Interviewer: The target is Drosophila Golgi-associated plant pathogenesis-related protein 1.

Target sequence: MYIDNIWIIWTLTFLICIFQARASFENEALDSHNKYRSKHGCPSLSLDSGLNSDCKSYAKELADLDTLKHSEGPYGENLCYTSSDPVSCVKDWYNEEKDYDYGKAKYSPSTGHFTQLIWKSSKTLGIGTYTNSKGISFVVARYKPQGNMAGEFKENVPKPNRSRSLHEHAKYLIYTSVILIICGHISQ

Starting nanobody: QVQLVESGGGLVQAGGSLRLSCAASRRTLSKFNAAWFRQAPGKEREFVAKINSLGNTTTYGDSVKGRFTISRDNAEYLVYLQMDSLKPEDTAVYYCAAYPAELDEIPRDDLAYWGQGTQVTVSS

The two are predicted to dock like this:
Amino acid sequence: MYIDNIWIIWTLTFLICIFQARASFENEALDSHNKYRSKHGCPSLSLDSGLNSDCKSYAKELADLDTLKHSEGPYGENLCYTSSDPVSCVKDWYNEEKDYDYGKAKYSPSTGHFTQLIWKSSKTLGIGTYTNSKGISFVVARYKPQGNMAGEFKENVPKPNRSRSLHEHAKYLIYTSVILIICGHISQ
Amino acid sequence: QVQLVESGGGLVQAGGSLRLSCAASRRTLSKFNAAWFRQAPGKEREFVAKINSLGNTTTYGDSVKGRFTISRDNAEYLVYLQMDSLKPEDTAVYYCAAYPAELDEIPRDDLAYWGQGTQVTVSS
Repeated sequence: MYIDNIWIIWTLTFLICIFQARASFENEALDSHNKYRSKHGCPSLSLDSGLNSDCKSYAKELADLDTLKHSEGPYGENLCYTSSDPVSCVKDWYNEEKDYDYGKAKYSPSTGHFTQLIWKSSKTLGIGTYTNSKGISFVVARYKPQGNMAGEFKENVPKPNRSRSLHEHAKYLIYTSVILIICGHISQ
Repeated sequence: QVQLVESGGGLVQAGGSLRLSCAASRRTLSKFNAAWFRQAPGKEREFVAKINSLGNTTTYGDSVKGRFTISRDNAEYLVYLQMDSLKPEDTAVYYCAAYPAELDEIPRDDLAYWGQGTQVTVSS
């Protein structure tokens, strides 16, 4: 009885460590998006693997050109470069919230990444990164349906709910622990 | 409030130098493209220089090319305009502007942030 429980505990601990070491950029960036969206009572996004591939290709193109330039297509798009962890771009996009005027509820140049990130009616995320030889990472996020539509900000960019945000954060930590255990079990 | 504040203007003799600074009140603007414009009395606003958000691509107006240098310090949220070999024709109010890194061209005024301007006067 005790020996069996010890082996189960060690096995689960080992699988959790392996999955944490294998966490992909796309999954970390998705989790970061959904943490912020939860603070605003917005539904979680889900990844689209084809859109991820397209974003990675475009990130390489931007890195080769040493520029940030919007592509054209039927999606919303957030761009970033950083010399630090590429997932930090999601935090930088969200931190524009401090400048957003919920009363006016319209686009401004300093808040456009935040409003797309939170955009309630966006459902899927594509995200990719490419790091150039100088250690600068270029990050591309694409959102379907496209956000930042004029006249739609009030409905799609709700204020954060402070008590719901704390509650959703605790649930997120519980869910990620359970998901890691389940995924580790399946991958055997 | 998102704000840009210019400084470093003043009176200088022809052939002299000045260094203008533009400070951003918000960290988010440190990732924007930046530009300098100038406006002399009774004239239209003239493009002077621009620098991309990475700091590695610069463009200059024909009248200042070779004499002015734009640069930035993203850690300090600062953009500079080094003005050398100043001429009386450079007399103007100098404005800094910031616009999203994703835009190739400087957008309409309502899609960019502007400072209040700093006076540069070059005496003969």

The structures and effects discussed are computed predictions, not measurements, and real binding may differ.

The first trial is Ala101→Pro + Glu102→Asp in the binder's CDR3. Ala101 touches target Leu68, while Glu102 contacts target Leu79 and hydrogen-bonds with His70 and His113. Is binding diminished?

Designer: Yes, greatly, in the prediction, and no reliable binding arrangement emerges. Proline may distort the loop, or aspartate may fall short, but their effects can't be separated.

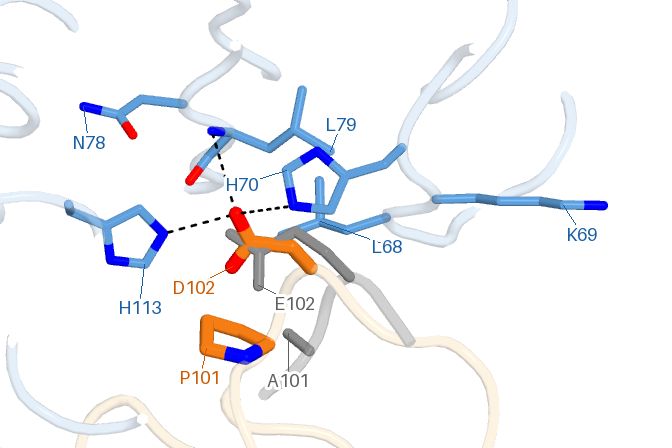
Ala101→Pro + Glu102→Asp near target Leu68, His70 and His113, with old side chains gray, new ones orange and target residues blue. In every panel, a dashed line is a polar contact in that particular model; a bond that most other predictions lack is treated as absent in the text.

Interviewer: Pro100→Phe replaces a CDR3 residue resting against target Pro109. Is it a tighter or looser binder than the reference, our best design so far?

Designer: Predicted to be much looser, with no dependable placement. The larger ring may not fit, or the loop may need proline's rigidity.

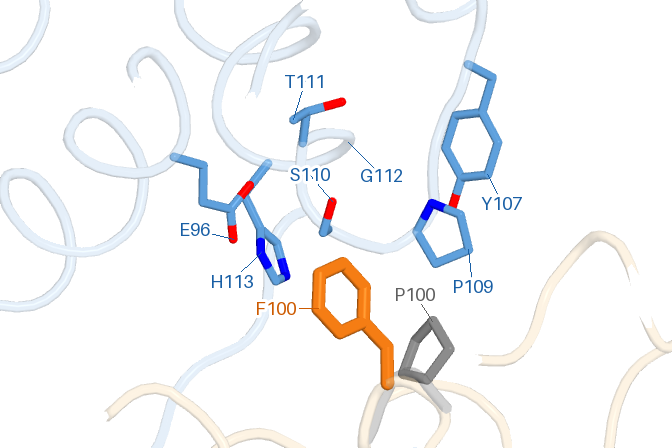
Pro100→Phe near target Tyr107, Pro109 and Ser110.

Interviewer: Ser53→Val + Pro100→Trp changes that proline and a CDR2 serine whose backbone hydrogen-bonds to target Tyr81. Should the pair go into affinity maturation?

Designer: No, it seems to undermine predicted binding severely. The complex becomes uncertain, possibly through added bulk at either position.

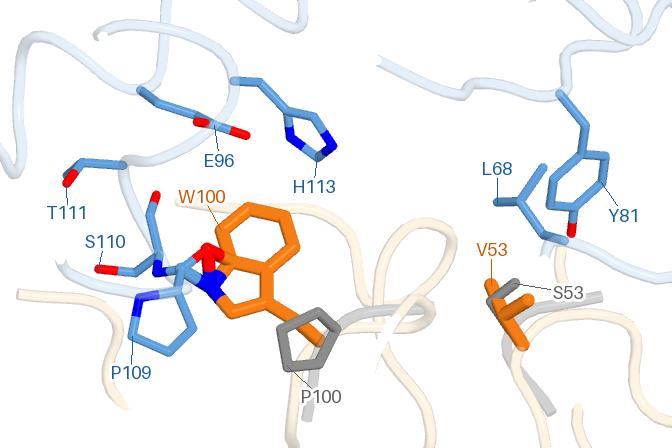
Ser53→Val + Pro100→Trp near target Tyr81 and Pro109.

Interviewer: In Thr57→Tyr + Asp104→Glu, the CDR2 threonine has no consistent partner, and the CDR3 aspartate forms a salt bridge with target Lys69. Does the binder hold on any differently?

Designer: Yes, it is expected to hold on better, and becomes the reference. Tyr57 lies against target Thr67 and hydrogen-bonds to Leu65's backbone, while Glu104 keeps the salt bridge. Binder Asn52 and Asn56 gain hydrogen bonds to target Thr67 and Asp66's backbone, respectively, though binder Ser53 eases off target Tyr81. The richer CDR2 network may explain the gain, but neither mutation is isolated.

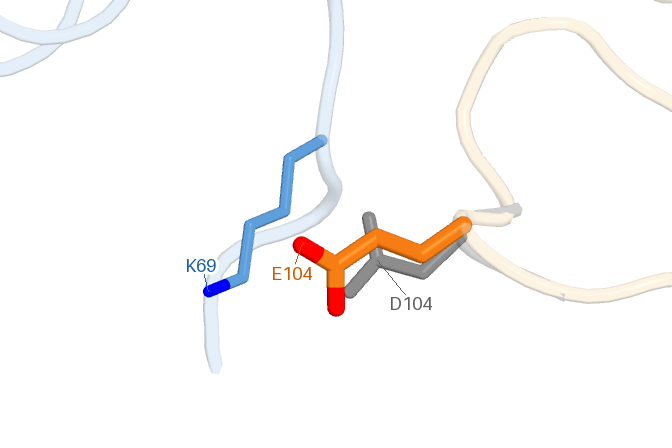
Asp104→Glu beside target Lys69.

Interviewer: CDR2's Asn56 hydrogen-bonds to target Asp66's side chain and backbone. Briefly, Asn56→Lys and binding?

Designer: No appreciable predicted effect, so the reference stays. Lysine leans against target Asp66 without those bonds, while binder Ser30 gains a backbone hydrogen bond to target Tyr81, perhaps compensating.

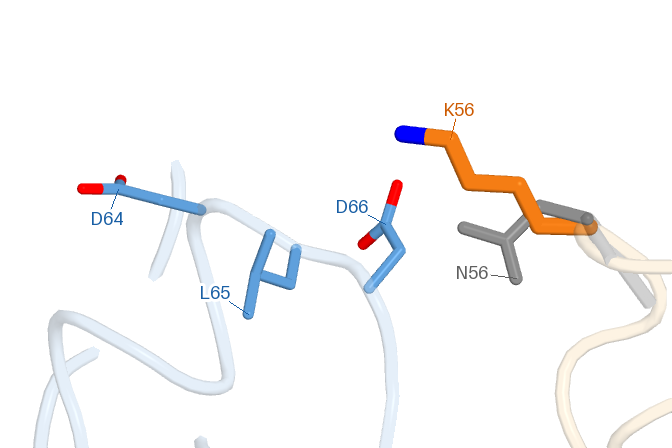
Asn56→Lys near target Leu65 and Asp66, with the old binder overlaid on the new pose.

Interviewer: CDR2's Leu54 touches target Asp66 and Tyr81, and CDR3's Ala101 meets target Leu68. Does Leu54→Ile + Ala101→Leu diminish binding?

Designer: Yes, modelled binding drops sharply, leaving no trustworthy arrangement. Isoleucine's branching near the backbone or leucine's bulk at 101 could be responsible.

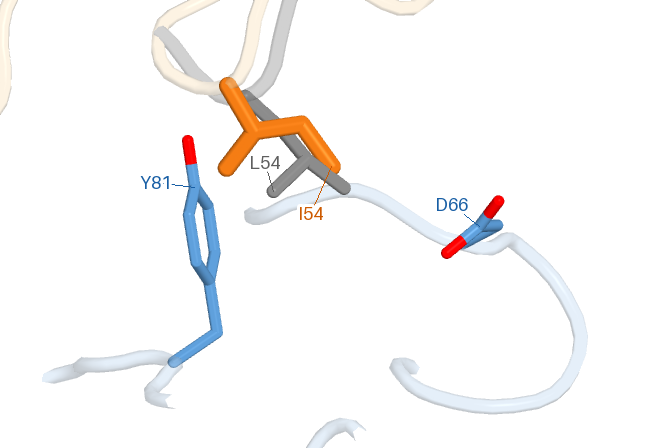
Leu54→Ile near target Asp66 and Tyr81, overlaid on the earlier pose.

Interviewer: Lys31→His changes a CDR1 residue that only grazes target Asp92. Tighter or looser than the reference?

Designer: Much looser, as computed, with no clear placement. Losing positive charge might matter, but so faint a contact doesn't explain the drop.

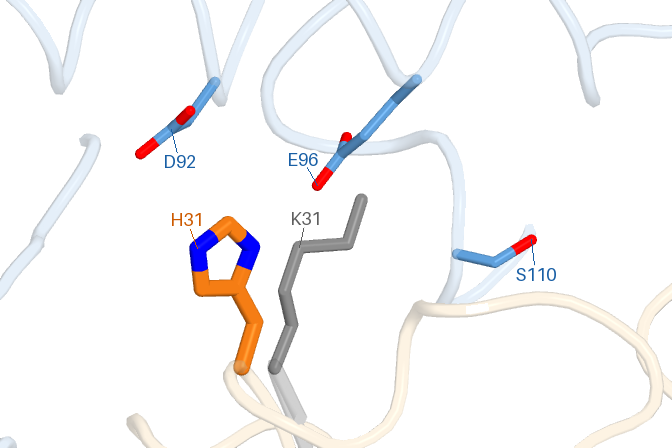
Lys31→His near target Asp92, Glu96 and Ser110.

Interviewer: CDR2's Asn52 hydrogen-bonds to target Thr67. CDR3's Tyr113 covers target Pro109 and hydrogen-bonds to Ser108 and Ser110. Should Asn52→Ile + Tyr113→Trp go forward?

Designer: No, predicted binding suffers badly, and the new contacts are uncertain. Both mutations remove hydrogen-bonding groups, an amide and a hydroxyl, so either could contribute.

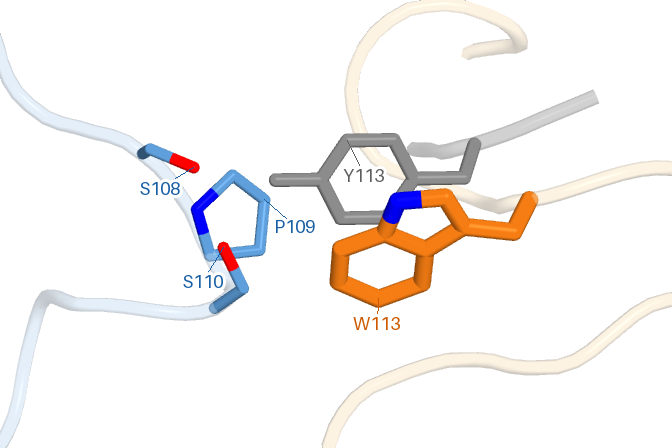
Tyr113→Trp near target Ser108, Pro109 and Ser110.

Interviewer: Binder Ser53 now just brushes target Tyr81, while binder Pro100 still meets target Pro109. With Ser53→Phe + Pro100→Asp, does the hold change?

Designer: Yes, the modelled binder loses much of its hold and has no convincing placement. Phenylalanine may crowd the interface, and aspartate trades a nonpolar contact for charge. Every replacement of Pro100 so far accompanies a large loss, suggesting that its shape matters.

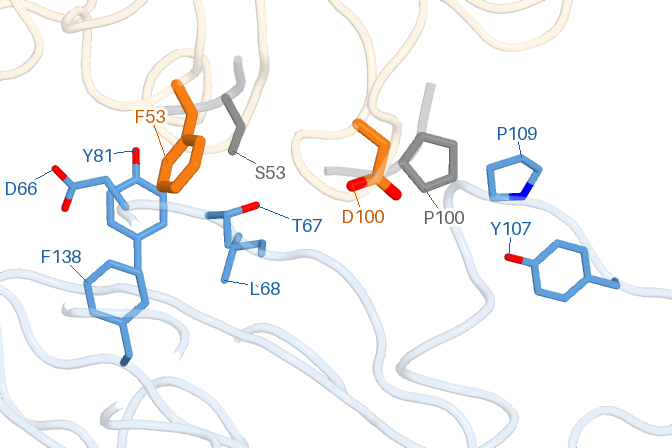
Ser53→Phe + Pro100→Asp near target Tyr81 and Pro109.

Interviewer: CDR1's Phe32 sits against target Pro109 and Ser110, and CDR3's Leu111 against target Tyr107. Briefly, Phe32→Tyr + Leu111→Ile and binding?

Designer: Essentially no computed effect, so neither is kept. Tyr32 hydrogen-bonds to target Glu96 instead, and Ile111 only skims target Pro109. Binder Tyr113 loses its packing there, while contacts with target Tyr81 and His113 grow. Gains and losses may cancel.

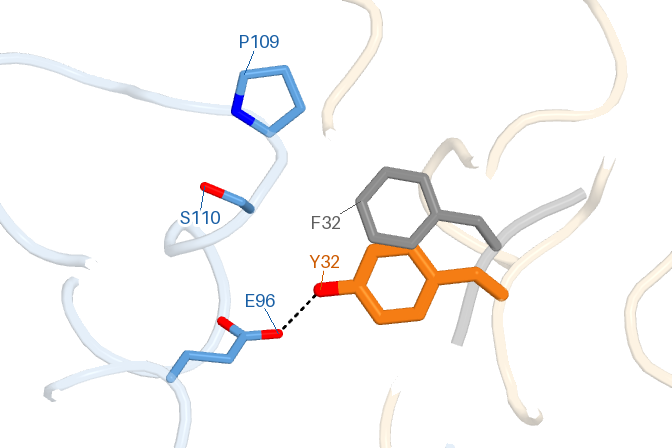
Phe32→Tyr near target Glu96, Pro109 and Ser110.

Interviewer: Binder Glu102 pairs backbones with target His70, touches Leu79 and hydrogen-bonds to His113. Is binding diminished by Glu102→Ser?

Designer: Yes, predicted binding falls steeply, without a well-defined complex. Serine, like aspartate earlier, is shorter, so glutamate's reach probably matters.

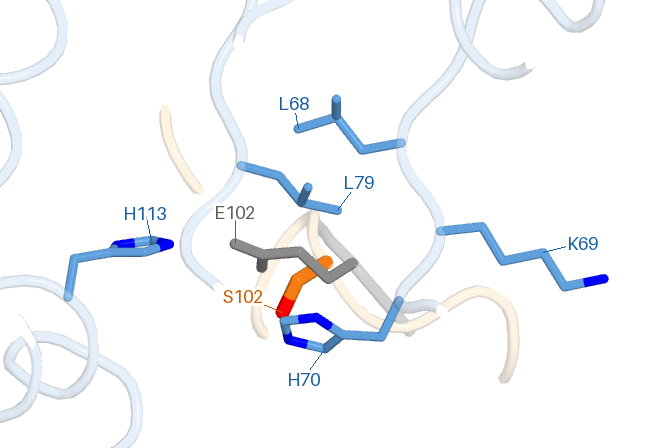
Glu102→Ser near target His70, Leu79 and His113, overlaid on the earlier pose.

Interviewer: Asn52→Leu alone replaces the binder's amide that hydrogen-bonds to target Thr67. Tighter or looser?

Designer: Looser, by prediction. Leucine scarcely contacts target Thr67, and binder Asn56 loses its bond to target Asp66's backbone. Leucine is similar in size but nonpolar, suggesting that the amide supports this network.

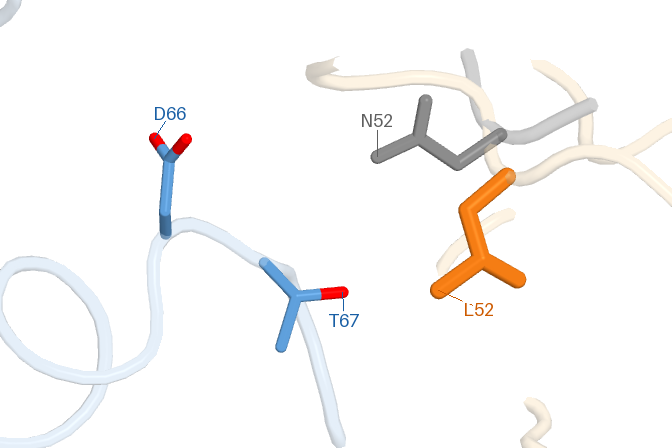
Asn52→Leu near target Asp66 and Thr67.

Interviewer: Ser53→Trp alone changes the binder's serine at the edge of target Tyr81. Should it enter affinity maturation?

Designer: No, it is expected to weaken binding greatly, and no credible arrangement appears. Together with the valine and phenylalanine variants, this suggests there is little room here.

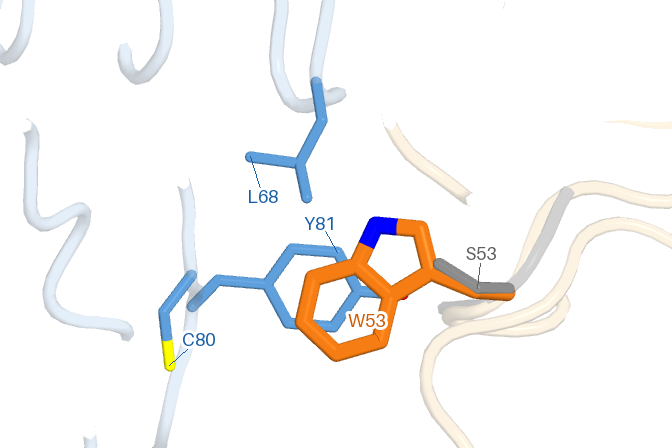
Ser53→Trp near target Leu68, Cys80 and Tyr81, overlaid on the earlier pose.

Interviewer: CDR3's Pro107 has no lasting contact with the target. Does Pro107→Thr change the binder's hold?

Designer: Yes, it holds on better in the prediction and becomes the reference. Threonine has no regular partner either, so contacts don't explain this; the loop may settle more easily.

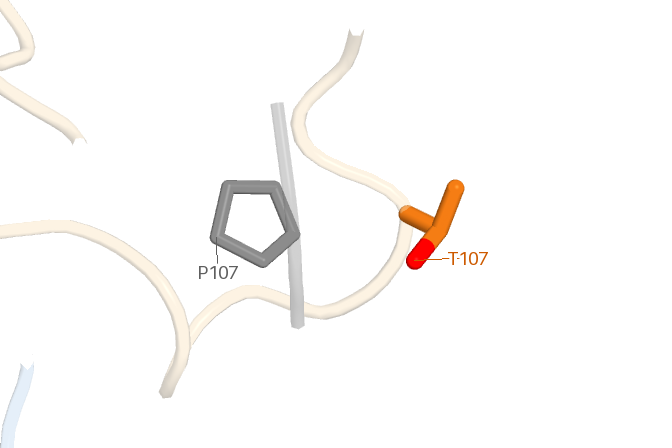
Pro107→Thr, with the old binder overlaid on the new pose and no target residue close enough to draw.

Interviewer: Binder Leu54 lies against target Asp66 and Tyr81. Briefly, Leu54→Met and binding?

Designer: It improves predicted binding and is kept. Methionine retains both contacts and reaches target Phe138, which leucine touches in the starting design but not just before this mutation. A longer, flexible chain probably fits this aromatic patch better.

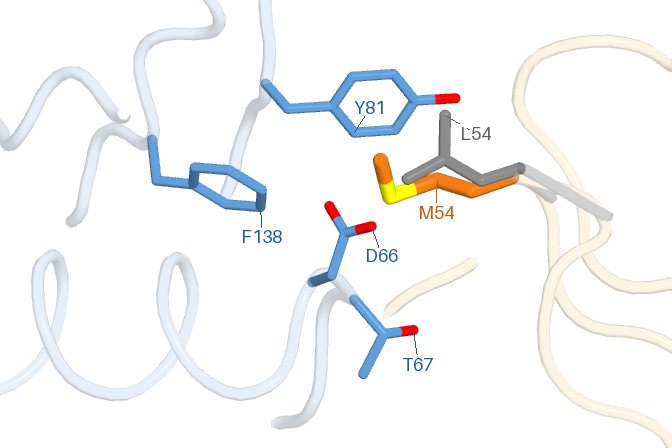
Leu54→Met near target Asp66, Tyr81 and Phe138.

Interviewer: Which design is best overall?

Designer: The one carrying Leu54→Met + Thr57→Tyr + Asp104→Glu + Pro107→Thr. It is predicted to bind far better than the start, with a confidently modelled interface.

Final sequence: QVQLVESGGGLVQAGGSLRLSCAASRRTLSKFNAAWFRQAPGKEREFVAKINSMGNYTTYGDSVKGRFTISRDNAEYLVYLQMDSLKPEDTAVYYCAAYPAELEEITRDDLAYWGQGTQVTVSS

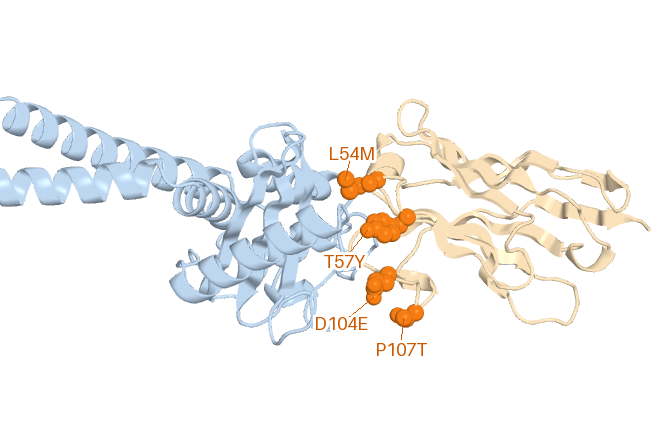
The final complex, with the target pale blue, the binder pale orange and mutated side chains as orange spheres.

Interviewer: What does this target want from a binder?

Designer: In CDR3, the predictions favor compact Pro100 and Ala101 against target Pro109 and Leu68, a long acidic Glu102 reaching target His70 and His113, and an acid at 104 facing target Lys69. The binder's aromatic Phe32 and Tyr113 cover target Pro109 and Ser110, and its Arg26 pairs with target Asp99. Threonine is preferred to proline at binder position 107.

In CDR2, they favor polar Asn52, small Ser53 and flexible, hydrophobic Met54. Tyr57 suits target Leu65 and Thr67, though its benefit is seen only alongside binder Glu104.

In the binder, they argue against bulk at 53, replacing Pro100, shortening Glu102, a nonpolar residue at 52 and histidine at 31.